Interviewer: The target is a sugar-phosphatase from Actinomycetes, with this sequence: MVRIPVEGVLFDCDGVLVDSLESAARAWGIWAARWAPAFDFRRDIVHGVRAVDTVRSLVAADDVERANAELERLEVEHVDGTRAIPGAVELTDALPQGLWTVVTSGARELAARRLASAGVARPDGIVAAEDVARGKPDPEPYRRGAELIERDPARCVVFEDAPAGIAAARAAGVGTVIGVGLPAGAGSPDLLVADLRAVSWVDGALVVAPLEPAPAA

The starting design is a 92-residue minibinder: MLFIKMKPLFEEADKELKEHLEKNGLDAEKVFEKVLKIIKDKMKKAKKVDKNLSEEDKVWIELKLWSLVFYILEDDPELYNEVELKYGKAIQ

How does it sit on the target?

Designer: Every structure and binding effect here is inferred by computation, not measured. The binder's M1, L2 and F3 form backbone hydrogen bonds with target R56 and S57. Along helix 3, W60 rests on target V46, L63 on P137, P163 and A164, and Y71 on R42 and R43. Binder S67 hydrogen-bonds to the backbone of target I45. Helix 4 follows the target from P183 to S188.

Interviewer: Take E to D at position 11, in the binder's helix 1, where the glutamate has no stable contact with the target. Is that favourable or unfavourable for binding?

Designer: Favourable, by prediction, and this design becomes the parent, the one that further substitutions build on. D11 forms a salt bridge with target R43, as does binder D14. The charge is unchanged, so the shorter side chain probably places it better for the arginine.

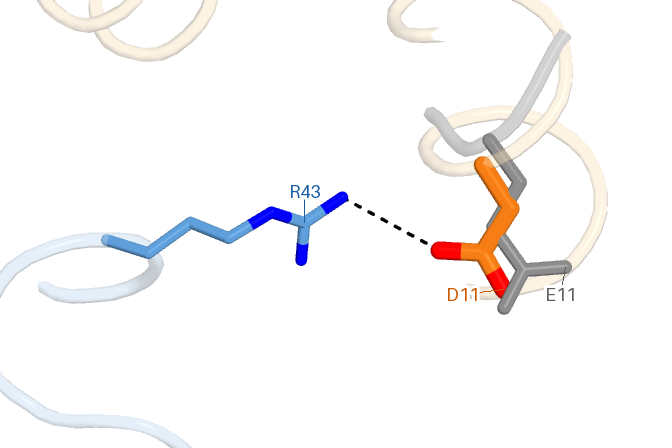
E to D at position 11 near target R43, with the old side chain gray, the new one orange and target residues blue. Dashes in these pictures mark polar contacts in a single prediction; the text follows the consensus of the predictions, so the two can differ.

Interviewer: Consider L to V at position 68, in helix 3. The leucine lies against target R43. Is it correct to say this design outperforms the parent?

Designer: No, it is predicted to underperform badly, so L68 stays. Valine makes no lasting contact. Both salt bridges to target R43 disappear, along with the hydrogen bond from binder S67. Leucine's extra reach may hold the arginine where its partners can meet it.

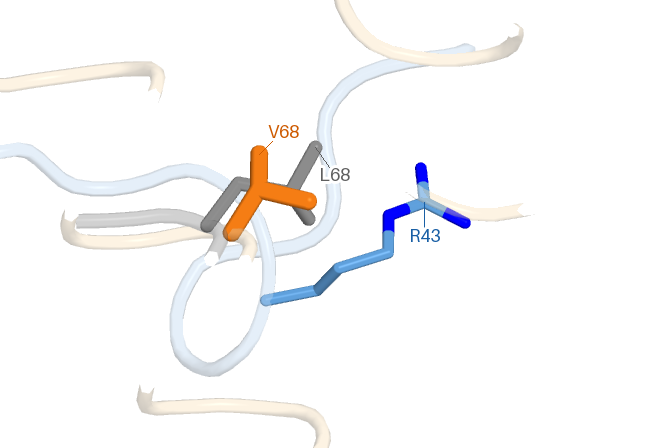
L to V at position 68, with target R43.

Interviewer: In helix 4, take E to A at position 84 with L to A at position 85. E84 hydrogen-bonds to the backbone of target G185 and A186, and L85 touches target A214 and P215. Is binding enhanced?

Designer: Yes, enhanced in the model, and both carry forward. A84 still touches target A186, while A85 has no settled partner. Binder Y80 gains contact with target P183, and the binder's G88 backbone bonds to target S188. Smaller side chains may let the helix settle better, though neither substitution can be credited alone.

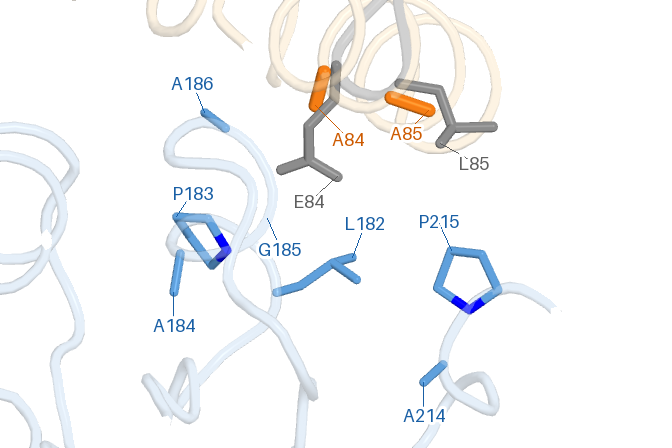
E to A at position 84 and L to A at position 85, with target L182 through A186, A214 and P215.

Interviewer: How about L to V at position 63, in helix 3, where the leucine sits on target P137? Favourable or unfavourable?

Designer: Strongly unfavourable, the prediction says, and the parent stands. Valine only grazes target V46. It is shorter and branches closer to the backbone, so it probably cannot reach the proline's nonpolar ring.

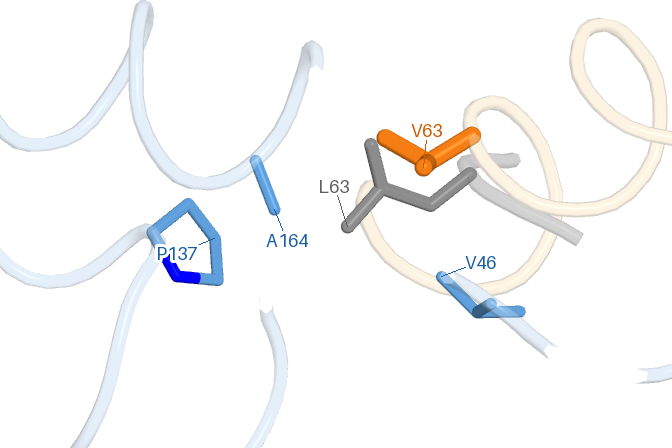
L to V at position 63, with target V46, P137 and A164.

Interviewer: Take N to L at position 81, in helix 4. The asparagine touches target L182. Does this design outperform the parent?

Designer: It does in the model, and it becomes the parent. L81 meets target L182 and L192. Nearby, binder F70 shifts from target A186 to L182, and binder W66 takes up A186. A nonpolar side chain plausibly suits these target leucines better than an amide, which is costly to remove from water.

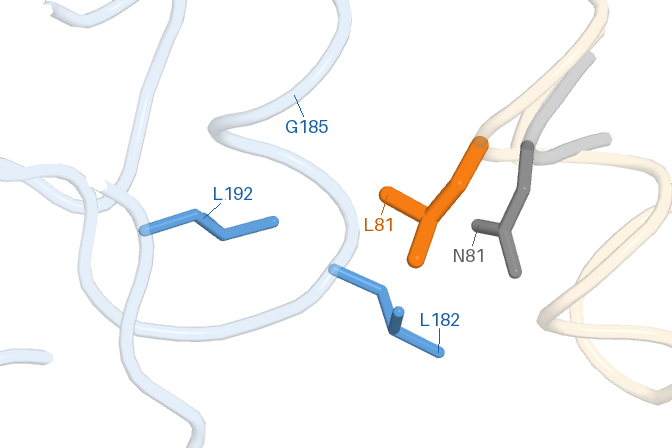
N to L at position 81, with target L182, G185 and L192.

Interviewer: In helix 3, combine W to L at position 60 with Y to D at position 71. W60 covers target V46, and Y71 lies along target R42 and R43. Is binding enhanced?

Designer: No, predicted binding is greatly diminished, and neither is kept. The binder cannot be placed reliably, so there are no new contacts to interpret. Losing broad aromatic surfaces is a plausible cause, but the two effects cannot be separated.

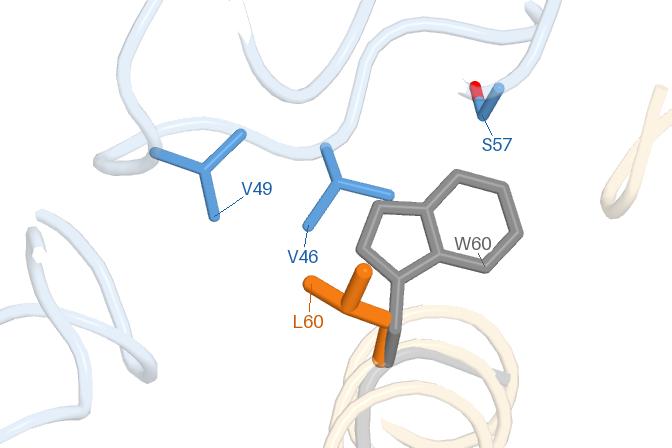
W to L at position 60, with target V46, V49 and S57.

Interviewer: Consider K to A at position 64, also in helix 3. The lysine bonds to the backbone of target R43 and touches D44 and V46. Is that favourable or unfavourable?

Designer: Neither; it looks neutral in the prediction, so the parent is unchanged. Alanine just brushes target V46, while binder L63 gains contact with V46 and binder L68 with target R43. Those neighbours may make up for the lysine.

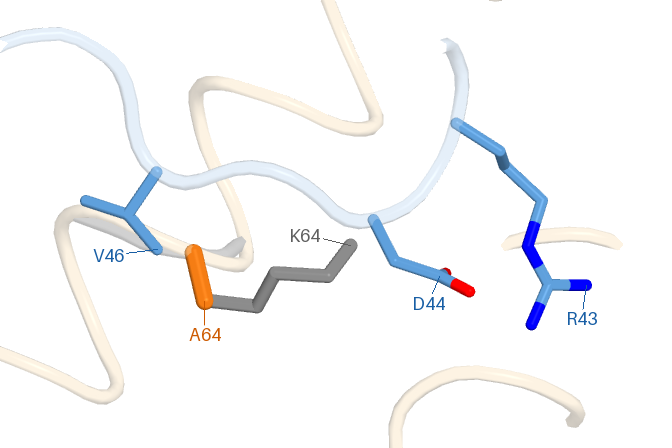
K to A at position 64, with target R43, D44 and V46.

Interviewer: Suppose K to A at position 64 comes with F to Q at position 70 and A to L at position 85. K64 has the contacts just described, F70 in helix 3 touches target L182 and P183, and A85 has no regular partner. Does that outperform the parent?

Designer: Yes, it is predicted to, and all three enter the parent. Q70 keeps contact with target P183, the restored L85 meets target G185, and binder G88 and Q92 engage target S188. A64 again has little contact. Since it is neutral alone, the gain probably involves position 70, position 85 or the combination.

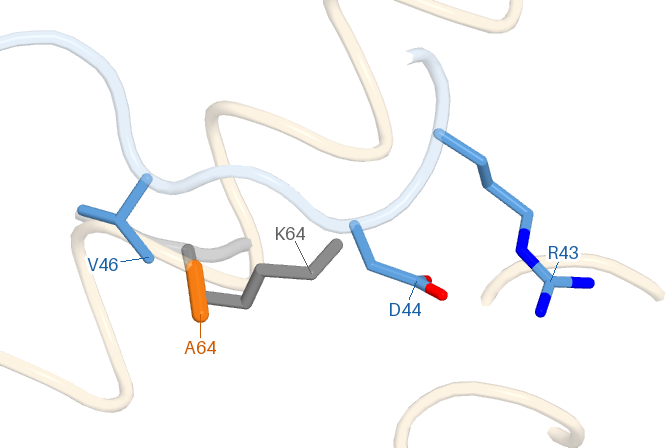
K to A at position 64, shown beside target R43, D44 and V46.

Interviewer: Take L to V at position 81, where the leucine now rests on target L182. Is binding enhanced?

Designer: No, computed binding is essentially unaltered, and L81 stays. Valine touches target P183 and G185 instead, while binder P77 and E78 pick up target L182. This patch seems able to rearrange around a smaller nonpolar residue.

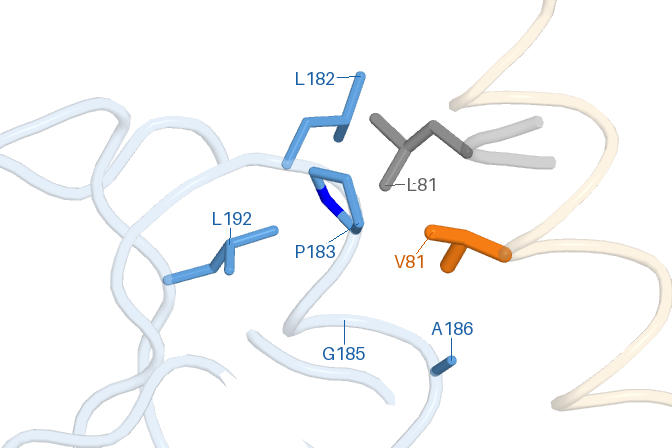
L to V at position 81, with target L182, P183, G185, A186 and L192.

Interviewer: Combine L to T at position 2, E to Q at position 56 and Q to S at position 70. The backbone of L2 bonds to target S57, E56 forms a salt bridge with target R134, and Q70 touches target P183. Favourable or unfavourable?

Designer: Unfavourable, as modelled, so none is kept. T2 preserves the backbone bond, but Q56 hardly reaches target R134 and S70 loses target P183. Either loss could matter, as could threonine's weaker preference for a helix; this design cannot distinguish them.

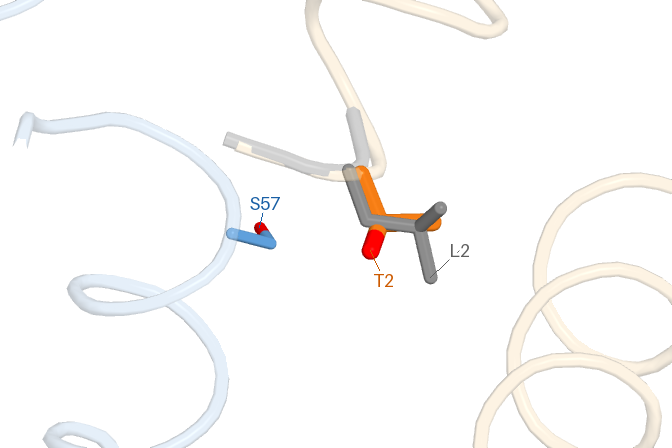
L to T at position 2, with target S57.

Interviewer: What about K to T at position 89, in helix 4? The lysine skims target S188. Does this design outperform the parent?

Designer: No, predicted performance is on par, and the parent remains. Threonine skims the same serine, so this side chain probably contributes little either way.

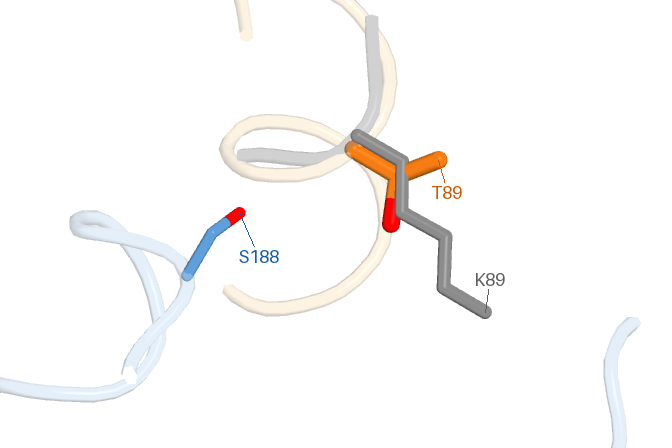
K to T at position 89, with target S188.

Interviewer: At the binder's ends, take M to T at position 1, L to Q at position 2 and Q to L at position 92. M1 and L2 make backbone bonds to target R56 and S57, M1 also touches target V59 and A60, and Q92 hydrogen-bonds to target S188. Is binding enhanced?

Designer: No, it is expected to fall sharply, and the parent holds. T1 touches target L58 and V59, Q2 only grazes target S57, and both backbone bonds are gone. L92, whose side chain cannot hydrogen-bond, loses target S188. The N-terminus appears to shift, but either end could be responsible.

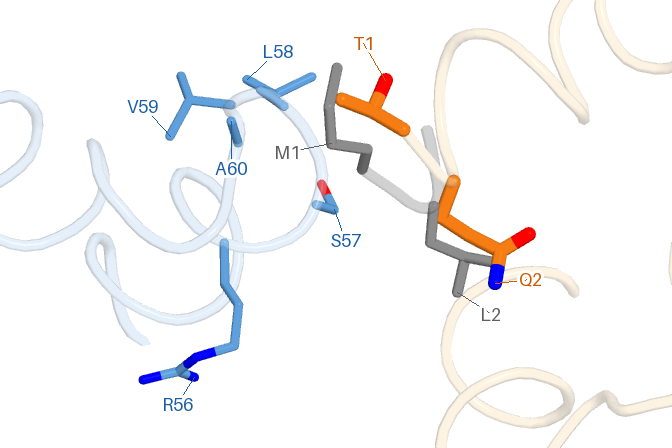
M to T at position 1 and L to Q at position 2, with target R56 through A60.

Interviewer: Consider E to Q at position 56 alone. This is the helix 3 glutamate paired with target R134. Favourable or unfavourable?

Designer: Neither; the prediction is neutral, and E56 stays. Glutamine makes no stable contact, so the salt bridge seems dispensable, perhaps because water competes for the charges. The earlier decline in the design containing Q56 therefore more likely involves T2, S70 or the combination.

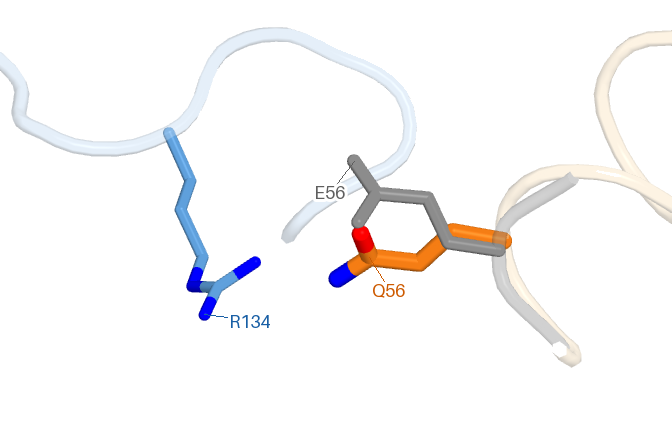
E to Q at position 56, with target R134.

Interviewer: In helix 1, take F to D at position 3 with I to Y at position 4. F3 nestles among target F39, D44, S57 and L58, and I4 touches target L58. Does this outperform the parent?

Designer: No, it underperforms by a wide margin in the model and is dropped. D3 bonds to target S57 and touches L58 but loses F39 and D44, and Y4 finds no steady partner. Binder M1 and G88 lose their hydrogen bonds too. Aspartate probably fits poorly in a partly nonpolar site beside another acid, although Y4 may share the blame.

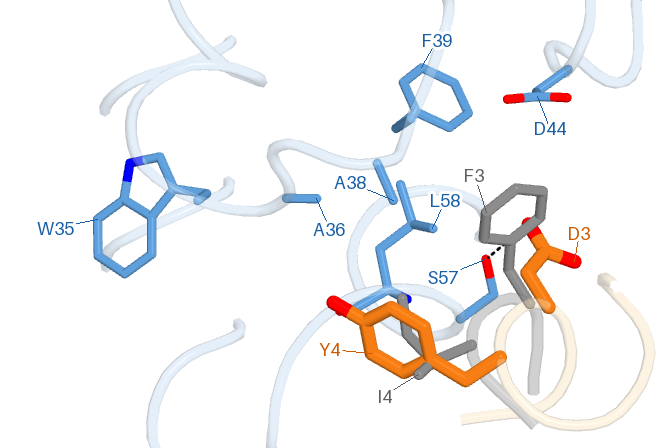
F to D at position 3 and I to Y at position 4, with target residues including F39, D44, S57 and L58.

Interviewer: Combine F to G at position 3, Y to F at position 71 and Q to M at position 92. F3 fills that same site, Y71 lies on target R42 and R43, and Q92 bonds to target S188. Is binding enhanced?

Designer: No, predicted binding is diminished, and the parent stays. G3 keeps only the backbone bond to target S57, F71 retains both arginine contacts, and M92 scarcely meets target S188. Losing the ring at position 3 is a likely contributor, but it is not isolated.

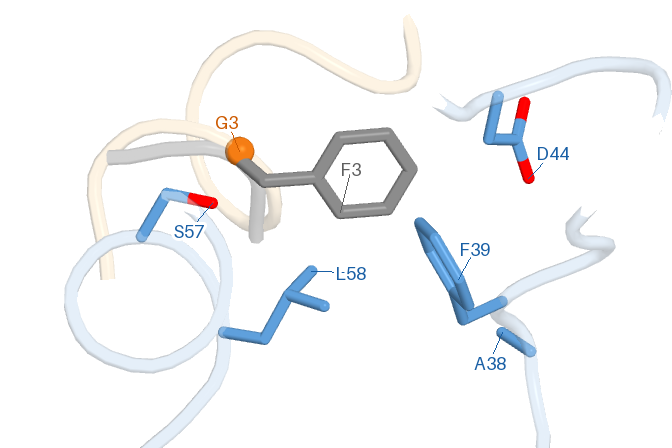
F to G at position 3, with target A38, F39, D44, S57 and L58.

Interviewer: Which design is best overall?

Designer: The standing parent, which has a confidently modelled interface and is predicted to bind far better than the start: MLFIKMKPLFDEADKELKEHLEKNGLDAEKVFEKVLKIIKDKMKKAKKVDKNLSEEDKVWIELALWSLVQYILEDDPELYLEVALKYGKAIQ

It carries E to D at position 11, K to A at position 64, F to Q at position 70, N to L at position 81 and E to A at position 84.

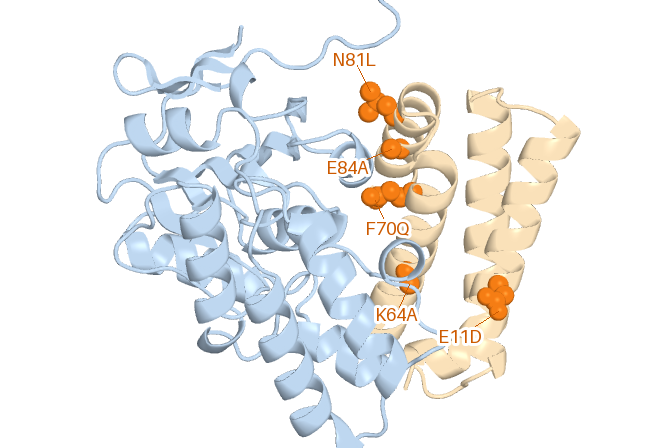
The whole final complex, with the target pale blue, the binder pale orange and side chains that differ from the start as orange spheres.

Interviewer: What does this target want from a binder?

Designer: Most clearly, the predictions favour leucine's nonpolar reach at binder positions 63 and 68, against target P137 and R43. They favour a nonpolar residue at 81, near target L182, and aspartate over glutamate at 11, although its salt bridge is absent from the final model.

On evidence from combined substitutions, they also favour aromatic residues at 3, 60 and 71, an N-terminus that keeps its backbone bonds to target R56 and S57, and Q70, a small A84, L85 and a hydrogen-bonding Q92 along target P183 to S188. Binder positions 56, 64 and 89 look tolerant. The predictions argue against shortening L63 or L68 to valine, stripping away the aromatic contacts, or disturbing the binder's ends.